The target is a bacterial DsrE family protein: MDTDQHFGLQVIICSGRGACERAVAGFGLALAAAASGTKVVILLTMHGAEWAIKTNGNQVDVPGFSSIAEYIDLIQNHGGRIELCATCLENACMLQGVGDGKRELRDGIHQVGLTNAATRTEHVPTVTF

The starting design is a 76-residue minibinder: MSRDERNREFIRRVARKYADKLKEYRSKKGNGKIAKMLQNLIDRAEDLAESPDYTEDERAIIRAAALAVAIIEKSS

The two are predicted to dock like this:
């Protein structure tokens, strides 16, 4: 029997490596929410899909902040859910441009369609970065 | 008061409220890595409040801090 997860906040990350400060702001908000007991879901879409790739975000991208990988790990450890737009994953692989092989996803990433996010915005507070 | 001064005062008010909530978090959960990462968001917002200019990407930091305060207040 399927049950919907009851989220208190959806954070959509559209920003990738070309806008690291915007992306870190979104992950920072998600961590603050998760650490305060809010059930959070992050949707990685558009260029934000780049953060789902295991080899991205392991260094400090924004001085004074932790790596995006660290934010993701802590958010997941606090019950946060990370979703990835499946179509955007294909584009992110193309943006990396190297034809040597497929990019491996981070552990715990859930691939979804954009219809899921659209339906969720009707009843879950949603912000985009 | 000019528009810039009102914006800076708003940012300072957000940072102060968030710092109060972070103190509560630290009293319960300690001063570990998560607390430090949450503090960095506030520190950056305070720096931007004192900057003569900031970009749209940097404005996202201020917006994130303000939203974090709102969410934490609803959760308490």
């Amino acid at each position: 029997m399927d049950t919907d997860q009851h989220f208190g906040l959806q954070v959509i990350i559209c920003s990738g490596r070309g806008a690291c400060e915007r992306a870190v702001a979104g992950f920072g908000l998600a961590l603050a929410a998760a650490a305060s007991g809010t059930k959070v879901v992050i949707l990685l879409t558009m260029h934000g899909a780049e953060w789902a790739i295991k080899t991205n975000g392991n260094q400090v991208d924004v001085p004074g902040f932790s790596s995006i990988a660290e934010y993701i790990d802590l958010i997941q450890n606090h019950g946060g859910r990370i979703e990835l737009c499946a179509t955007c994953l294909e584009n992110a692989c193309m943006l990396q441009g190297v034809g040597d092989g497929k990019r491996e996803l981070r552990d715990g990433i859930h691939q979804v369609g954009l219809t899921n996010a659209a339906t969720r915005t009707e009843h879950v507070p949603t912000v985009t970065f | 008061m000019s528009r810039d001064e009102r914006n800076r005062e708003f940012i300072r008010r957000v940072a102060r409220k968030y710092a109060d909530k972070l103190k509560e978090y630290r009293s319960k959960k300690g001063n570990g890595k998560i607390a430090k990462m949450l503090q960095n968001l506030i520190d950056r917002a305070e720096d931007l409040a004192e900057s003569p200019d900031y970009t749209e990407d940097e404005r996202a930091i201020i917006r994130a801090a303000a939203l974090a305060v709102a969410i934490i207040e609803k959760s308490s």

The site is largely hydrophobic, combining a helical surface of the target (Ala25, Gly28, Leu29, Leu31, Ala32) with Val127 and Phe129 on a strand and Phe65 in a loop. The binder covers it mainly with helices 2 and 3 and forms salt bridges to target Glu21 and Arg22. All structures and binding changes described here are computational predictions, not observations.

## Mutant 1

The binder receives threonine in place of Lys29, a loop residue without lasting contact, and methionine in place of Ile61, which rests on target Phe65 from helix 3. The mutant is a far better predicted binder and becomes the working design. The pose shifts: Thr29 meets target Ala35, Met61 lies against target Glu21, Arg22 and Ala25, and binder Tyr25 gains target Leu29, Ala32 and Ala33. Flexible methionine may fit better than branched isoleucine, though neither edit is tested alone.

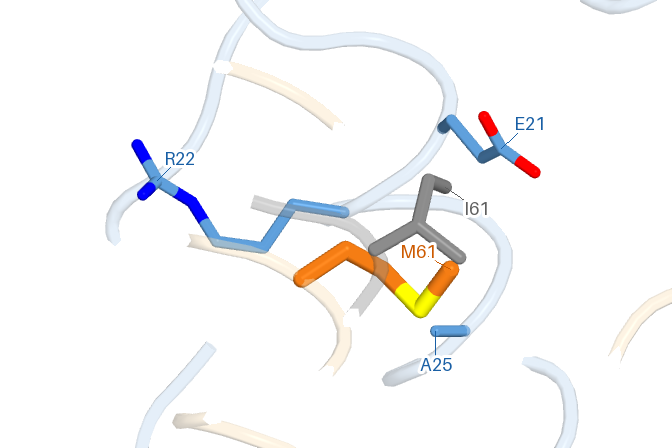
Methionine (orange) in place of Ile61 (gray), with target Glu21, Arg22 and Ala25 in blue. Each close-up shows one of several predicted models, with close polar atoms joined by dashes; only those that persist from model to model count as bonds in the text.

## Mutant 2

Leucine in place of Tyr25 changes a helix 1 contact with target Leu29, Ala32, Ala33 and Ser36, and phenylalanine in place of Met61 changes the packing around target Arg22. The pair underperforms badly in silico and has no reliable placement. A rigid ring may fit poorly where methionine can bend.

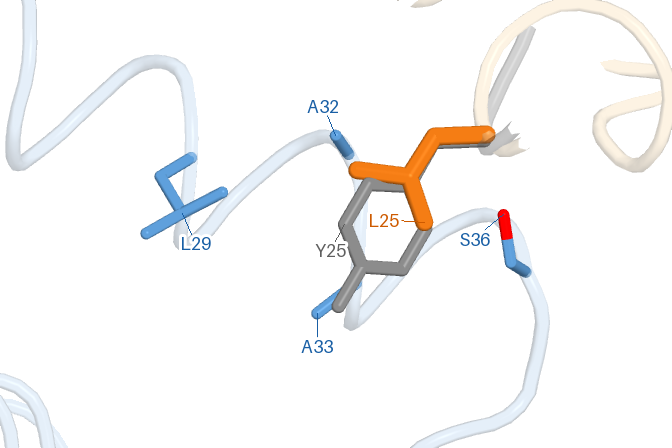
Leucine in place of Tyr25, beside target Leu29, Ala32, Ala33 and Ser36.

## Mutant 3

Leucine in place of Tyr25 recurs, with glycine in place of Ala64, which touches target Phe129. Glutamate in place of Asp20 and alanine in place of Gly32 alter positions without steady contacts. The calculation strongly disfavors the set and leaves its pose uncertain. Glycine may loosen helix 3 while removing a packing methyl group.

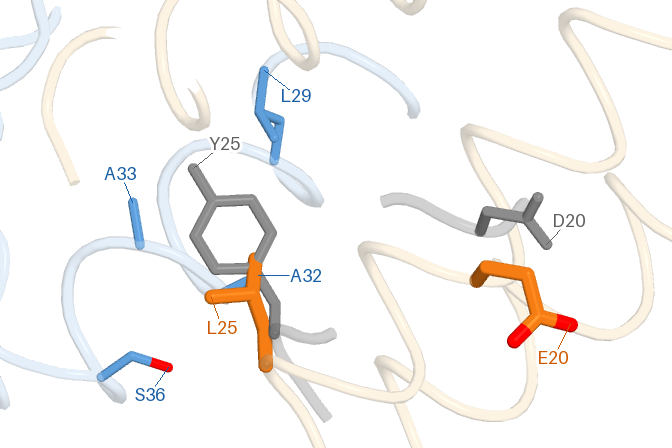
Leucine and glutamate in place of Tyr25 and Asp20, with target Leu29, Ala32, Ala33 and Ser36.

## Mutant 4

This mutant has methionine in place of Leu41, which covers target Gly28 and Phe65 from helix 2, and phenylalanine in place of Ala65, which grazes target Phe129. By the model, it is much less likely to bind. Methionine keeps both partners, and the new ring reaches target Ala25 and Phe129, but binder Met61 loses target Arg22. The added bulk may disturb neighboring packing.

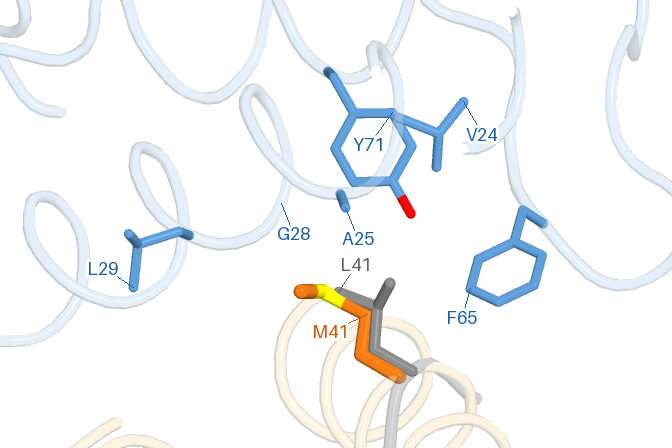
Methionine in place of Leu41, near target Gly28, Leu29 and Phe65.

## Mutant 5

Three packing positions change again, with tryptophan in place of Tyr25, alanine in place of Leu41 and glutamine in place of Met61. Threonine also stands in place of Ile72, which touches target Leu9 and Leu29. The combination is expected to hurt greatly, and no dependable pose emerges. Smaller or more polar side chains probably strip away too much hydrophobic surface.

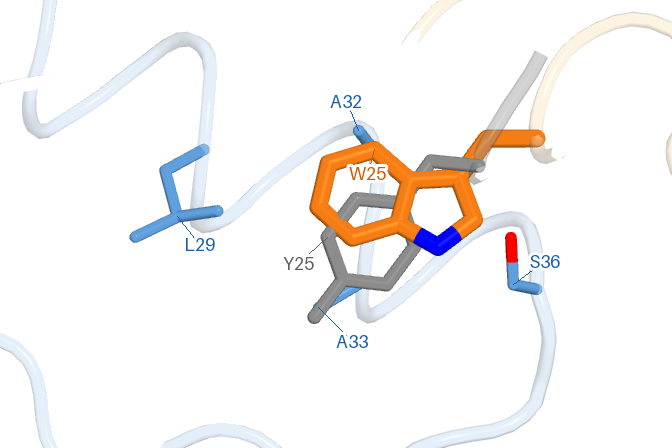
Tryptophan in place of Tyr25, beside target Leu29, Ala32, Ala33 and Ser36.

## Mutant 6

Helix 2 takes alanine in place of Ile34, which contacts target Leu31, Ala35 and His78, and threonine in place of Leu41, over target Gly28 and Phe65. The result is a poorer predicted binder. Ala34 keeps only target Leu31, Thr41 keeps only target Phe65, and binder Arg44 loses its salt bridge to target Glu21. The shorter side chains seem to underfill the interface.

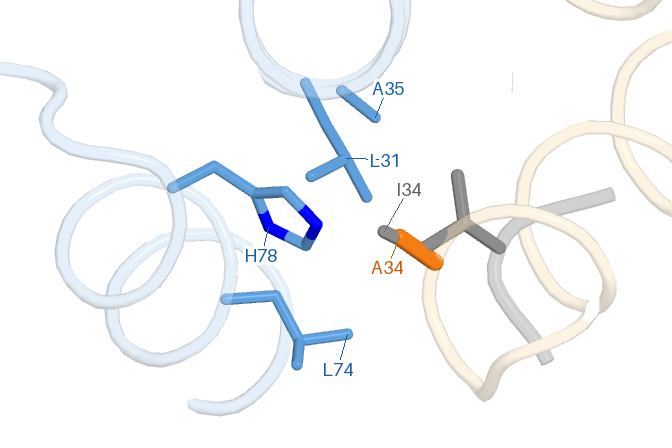
Alanine in place of Ile34, with target Leu31, Ala35, Leu74 and His78.

## Mutant 7

Arginine in place of Tyr18 and threonine in place of Ala60 alter residues that only brush target Ala25 and Arg22, respectively. The mutant is heavily disfavored by the calculation and lacks a settled pose. Such light contacts do not explain so large a loss.

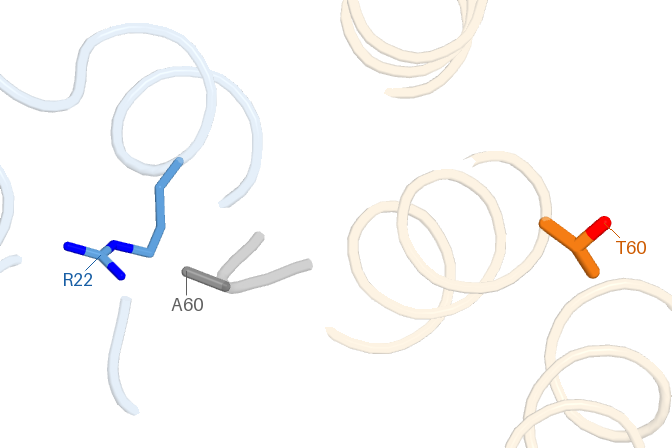
Threonine in place of Ala60, near target Arg22.

## Mutant 8

Phenylalanine in place of Tyr18, near target Ala25, accompanies glutamine in place of Leu38, which rests on target Ala32 from helix 2. This is a much poorer predicted binder, with no trustworthy placement. A polar amide may suit that nonpolar patch badly, although the lost tyrosine hydroxyl could also matter.

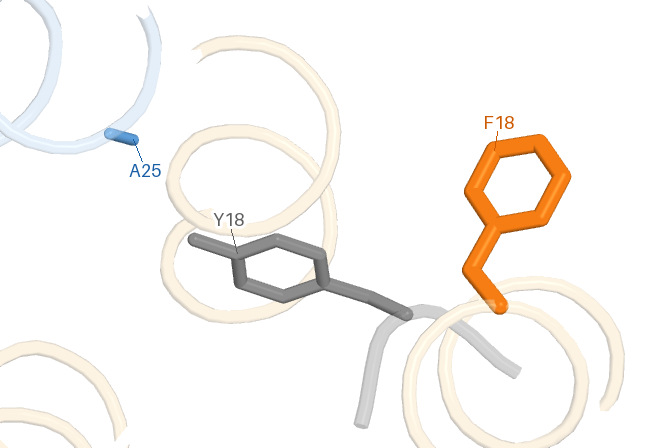
Phenylalanine in place of Tyr18, near target Ala25.

## Mutant 9

Helix 2 receives proline in place of Leu41 and glutamine in place of Arg44; both old residues touch target Phe65, and the arginine pairs with target Glu21. Helix 3 receives valine in place of Ala68 and leucine in place of Ile71, both against target Val127. The mutant underperforms severely in silico, its pose unresolved. Proline probably distorts the helix, and neutral glutamine cannot form the salt bridge.

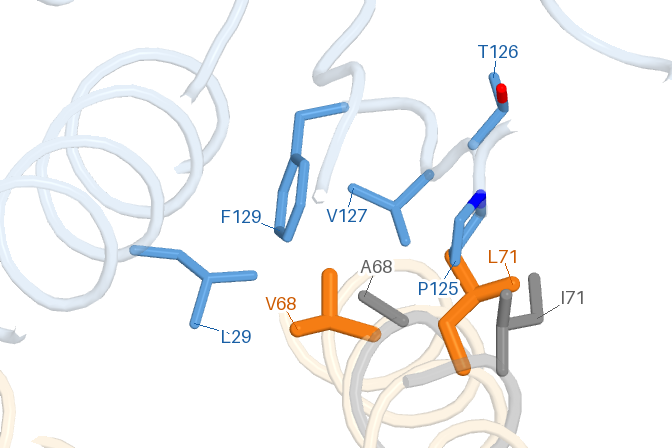
Valine and leucine in place of Ala68 and Ile71, with target Pro125, Val127 and Phe129.

## Mutant 10

The edits are phenylalanine in place of Leu41, over target Gly28 and Phe65, and arginine in place of Ala65, beside target Phe129. They are expected to hurt substantially. No clear pose results, but both larger side chains could crowd the interface, and arginine may bury a charge.

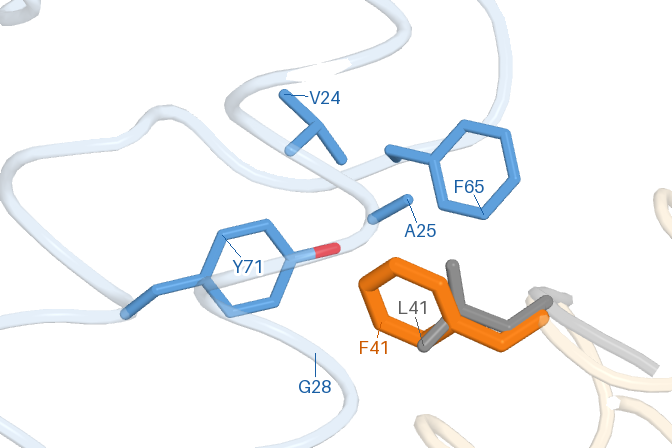
Phenylalanine in place of Leu41, near target Gly28, Phe65 and Tyr71.

## Mutant 11

Phenylalanine in place of Tyr25 and valine in place of Leu41 alter packing on the target's helical surface. Leucine in place of Ala60 and glycine in place of Ala65 alter glancing contacts with target Arg22 and Phe129. The model finds binding far less likely and cannot place the mutant reliably. Valine and glycine, both weaker helix formers, may contribute.

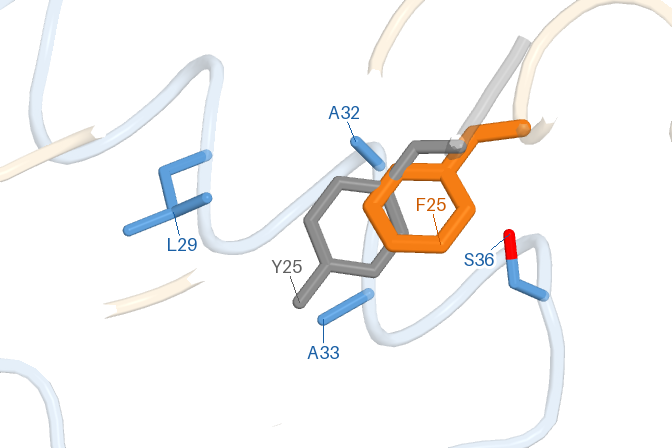
Phenylalanine in place of Tyr25, beside target Leu29, Ala32, Ala33 and Ser36.

## Mutant 12

Helix 3 takes lysine in place of Ala65, beside target Phe129, and glutamate in place of Ala68, which sits on target Val127 and Phe129. The calculation strongly disfavors the pair. Glu68 hydrogen-bonds to the backbone of target Thr128, which Lys65 skims, but binder Met61, Ala64 and Ile71 each lose packing. Long, charged side chains may keep the helix from seating closely.

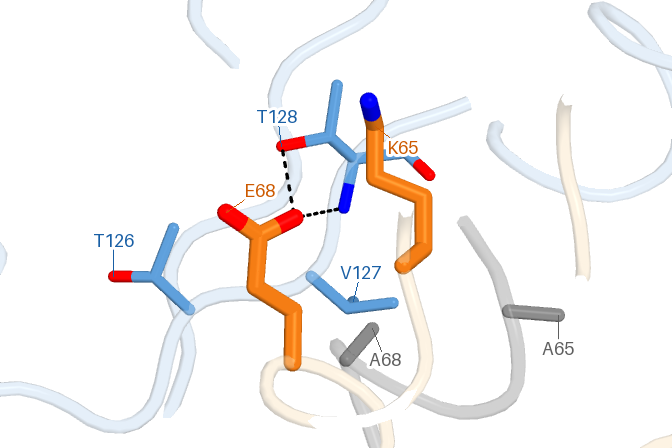
Glutamate and lysine in place of Ala68 and Ala65, with target Thr126, Val127 and Thr128.

## Mutant 13

Isoleucine stands in place of both Tyr18 and Thr29, which adjoin target Ala25 and Ala35, respectively. With them come phenylalanine in place of Asn40, on target Phe65, and tryptophan in place of Ala68, on target Val127 and Phe129. The mutant is a far poorer predicted binder, of uncertain pose. Tryptophan may be too large to fit against the strand.

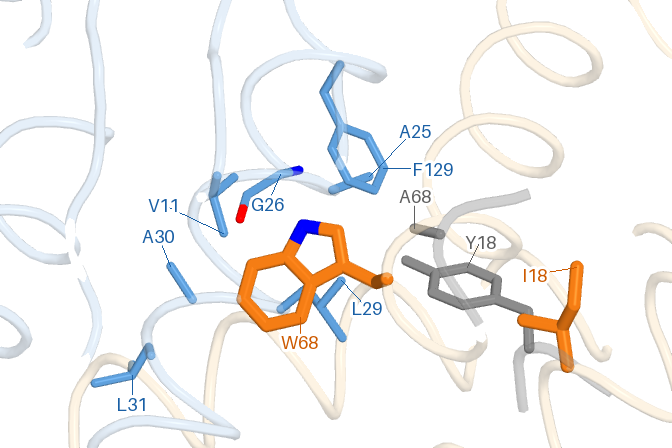
Tryptophan and isoleucine in place of Ala68 and Tyr18, with target Ala25, Leu29 and Phe129.

## Mutant 14

Lysine in place of Leu38, on target Ala32, is paired with glycine in place of Ala65, near target Phe129. In silico the mutant underperforms by a wide margin and finds no convincing pose. Like glutamine earlier, lysine may be too polar for position 38, and glycine may weaken helix 3.

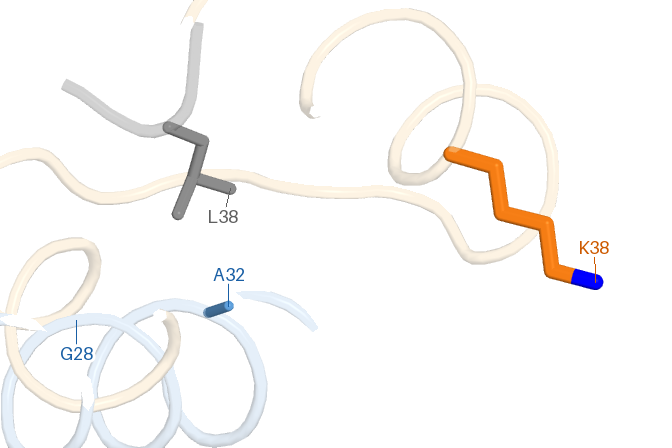
Lysine in place of Leu38, near target Gly28 and Ala32.

## Mutant 15

Methionine appears in place of both Lys33, which pairs with target Glu70, and Asn40, on target Phe65. Asparagine in place of Ala64 and lysine in place of Ala68 alter contacts with target Phe129. Together the edits are expected to hurt greatly, and the pose is undetermined. Larger polar groups against the hydrophobic strand are a plausible cause.

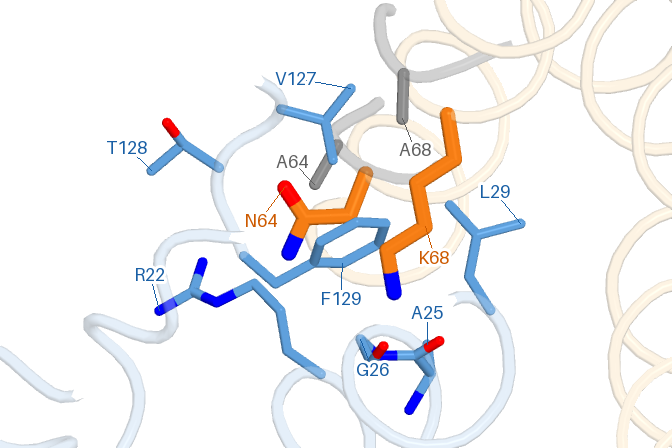
Lysine and asparagine in place of Ala68 and Ala64, with target Leu29, Val127 and Phe129.

## Mutant 16

Arginine in place of Lys28 and aspartate in place of Asn40 alter contacts with target Ser36 and Phe65, respectively. They join valine in place of Ile34, on target Leu31, Ala35 and His78, and isoleucine in place of Met61, on target Glu21, Arg22 and Ala25. Binding is much less likely, by the model. The pose shifts: Val34 lies on target Leu74 and His78, Ile61 retains only target Glu21, and binder Tyr25 loses the packing gained in mutant 1. This reversal suggests, without proving, that Met61 helps set the pose.

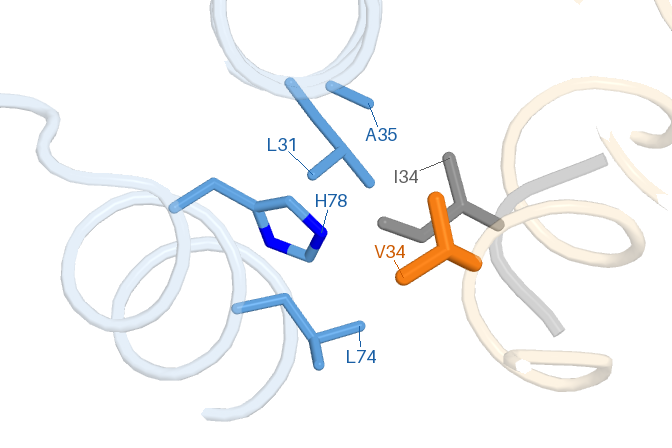
Valine in place of Ile34, with target Leu31, Ala35, Leu74 and His78.

## Mutant 17

Helix 1 takes lysine in place of Glu24, which has no steady partner, with leucine in place of Tyr25 and arginine in place of Lys28, both at target Ser36. Helix 2 takes methionine in place of Leu41, over target Gly28 and Phe65. The mutant outperforms the working design in silico and replaces it. Met41 covers target Gly28 and Leu29, and binder Asp57 regains its salt bridge to target Arg22. Leu25 only brushes the target, and Lys24 and Arg28 make no lasting contact. No single edit can be credited, but the losses in mutants 2 to 4 may owe more to the edits accompanying Leu25 or Met41.

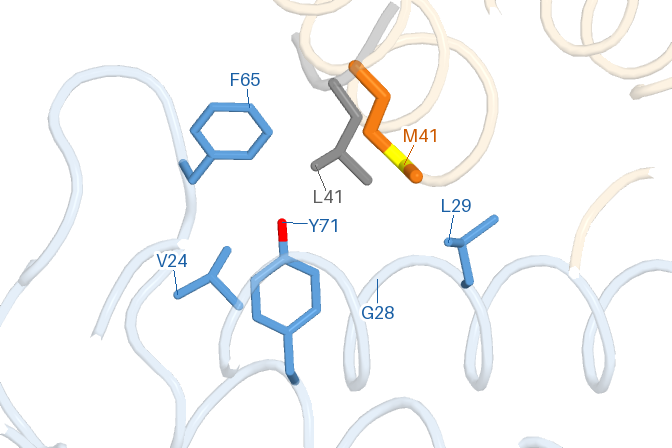
Methionine in place of Leu41, near target Gly28, Leu29 and Phe65.

## The design and its interface

The best design overall is mutant 17, a far better predicted binder than the start, carrying Lys24, Leu25, Arg28, Thr29, Met41 and Met61: MSRDERNREFIRRVARKYADKLKKLRSRTGNGKIAKMLQNMIDRAEDLAESPDYTEDERAMIRAAALAVAIIEKSS

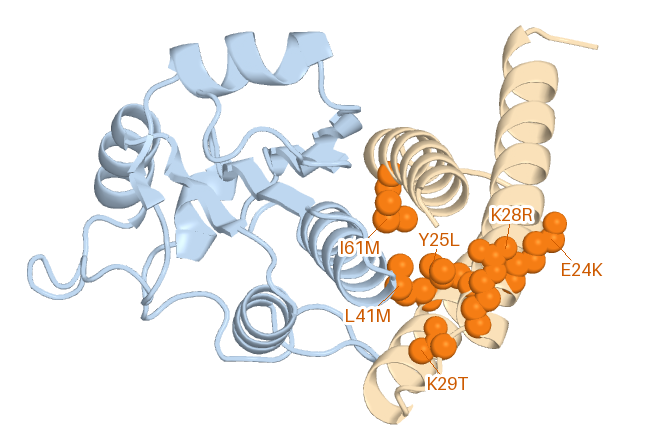
The final complex, with the target pale blue, the binder pale orange and side chains that differ from the start as orange spheres.

The predictions favor aliphatic side chains at binder positions 34, 37, 38, 41 and 61, facing the target's helical surface, with flexible methionine at 41 and 61 in the best combination. They favor alanine at binder positions 64, 65 and 68, close against target Val127 and Phe129, while binder Ile71 and Ile72 cover target Leu9. Among the polar contacts, binder Arg44 and Asp57 pair with target Glu21 and Arg22, and binder Asn40 hydrogen-bonds to the backbone of target Gly64.

The calculation disfavors mutants with bulky or charged residues at those three alanines, polar residues at 38, shortened side chains at 34 or 41, or new glycine or proline within the contacting helices. Because every mutant combines edits, these preferences remain inferences from recurring patterns.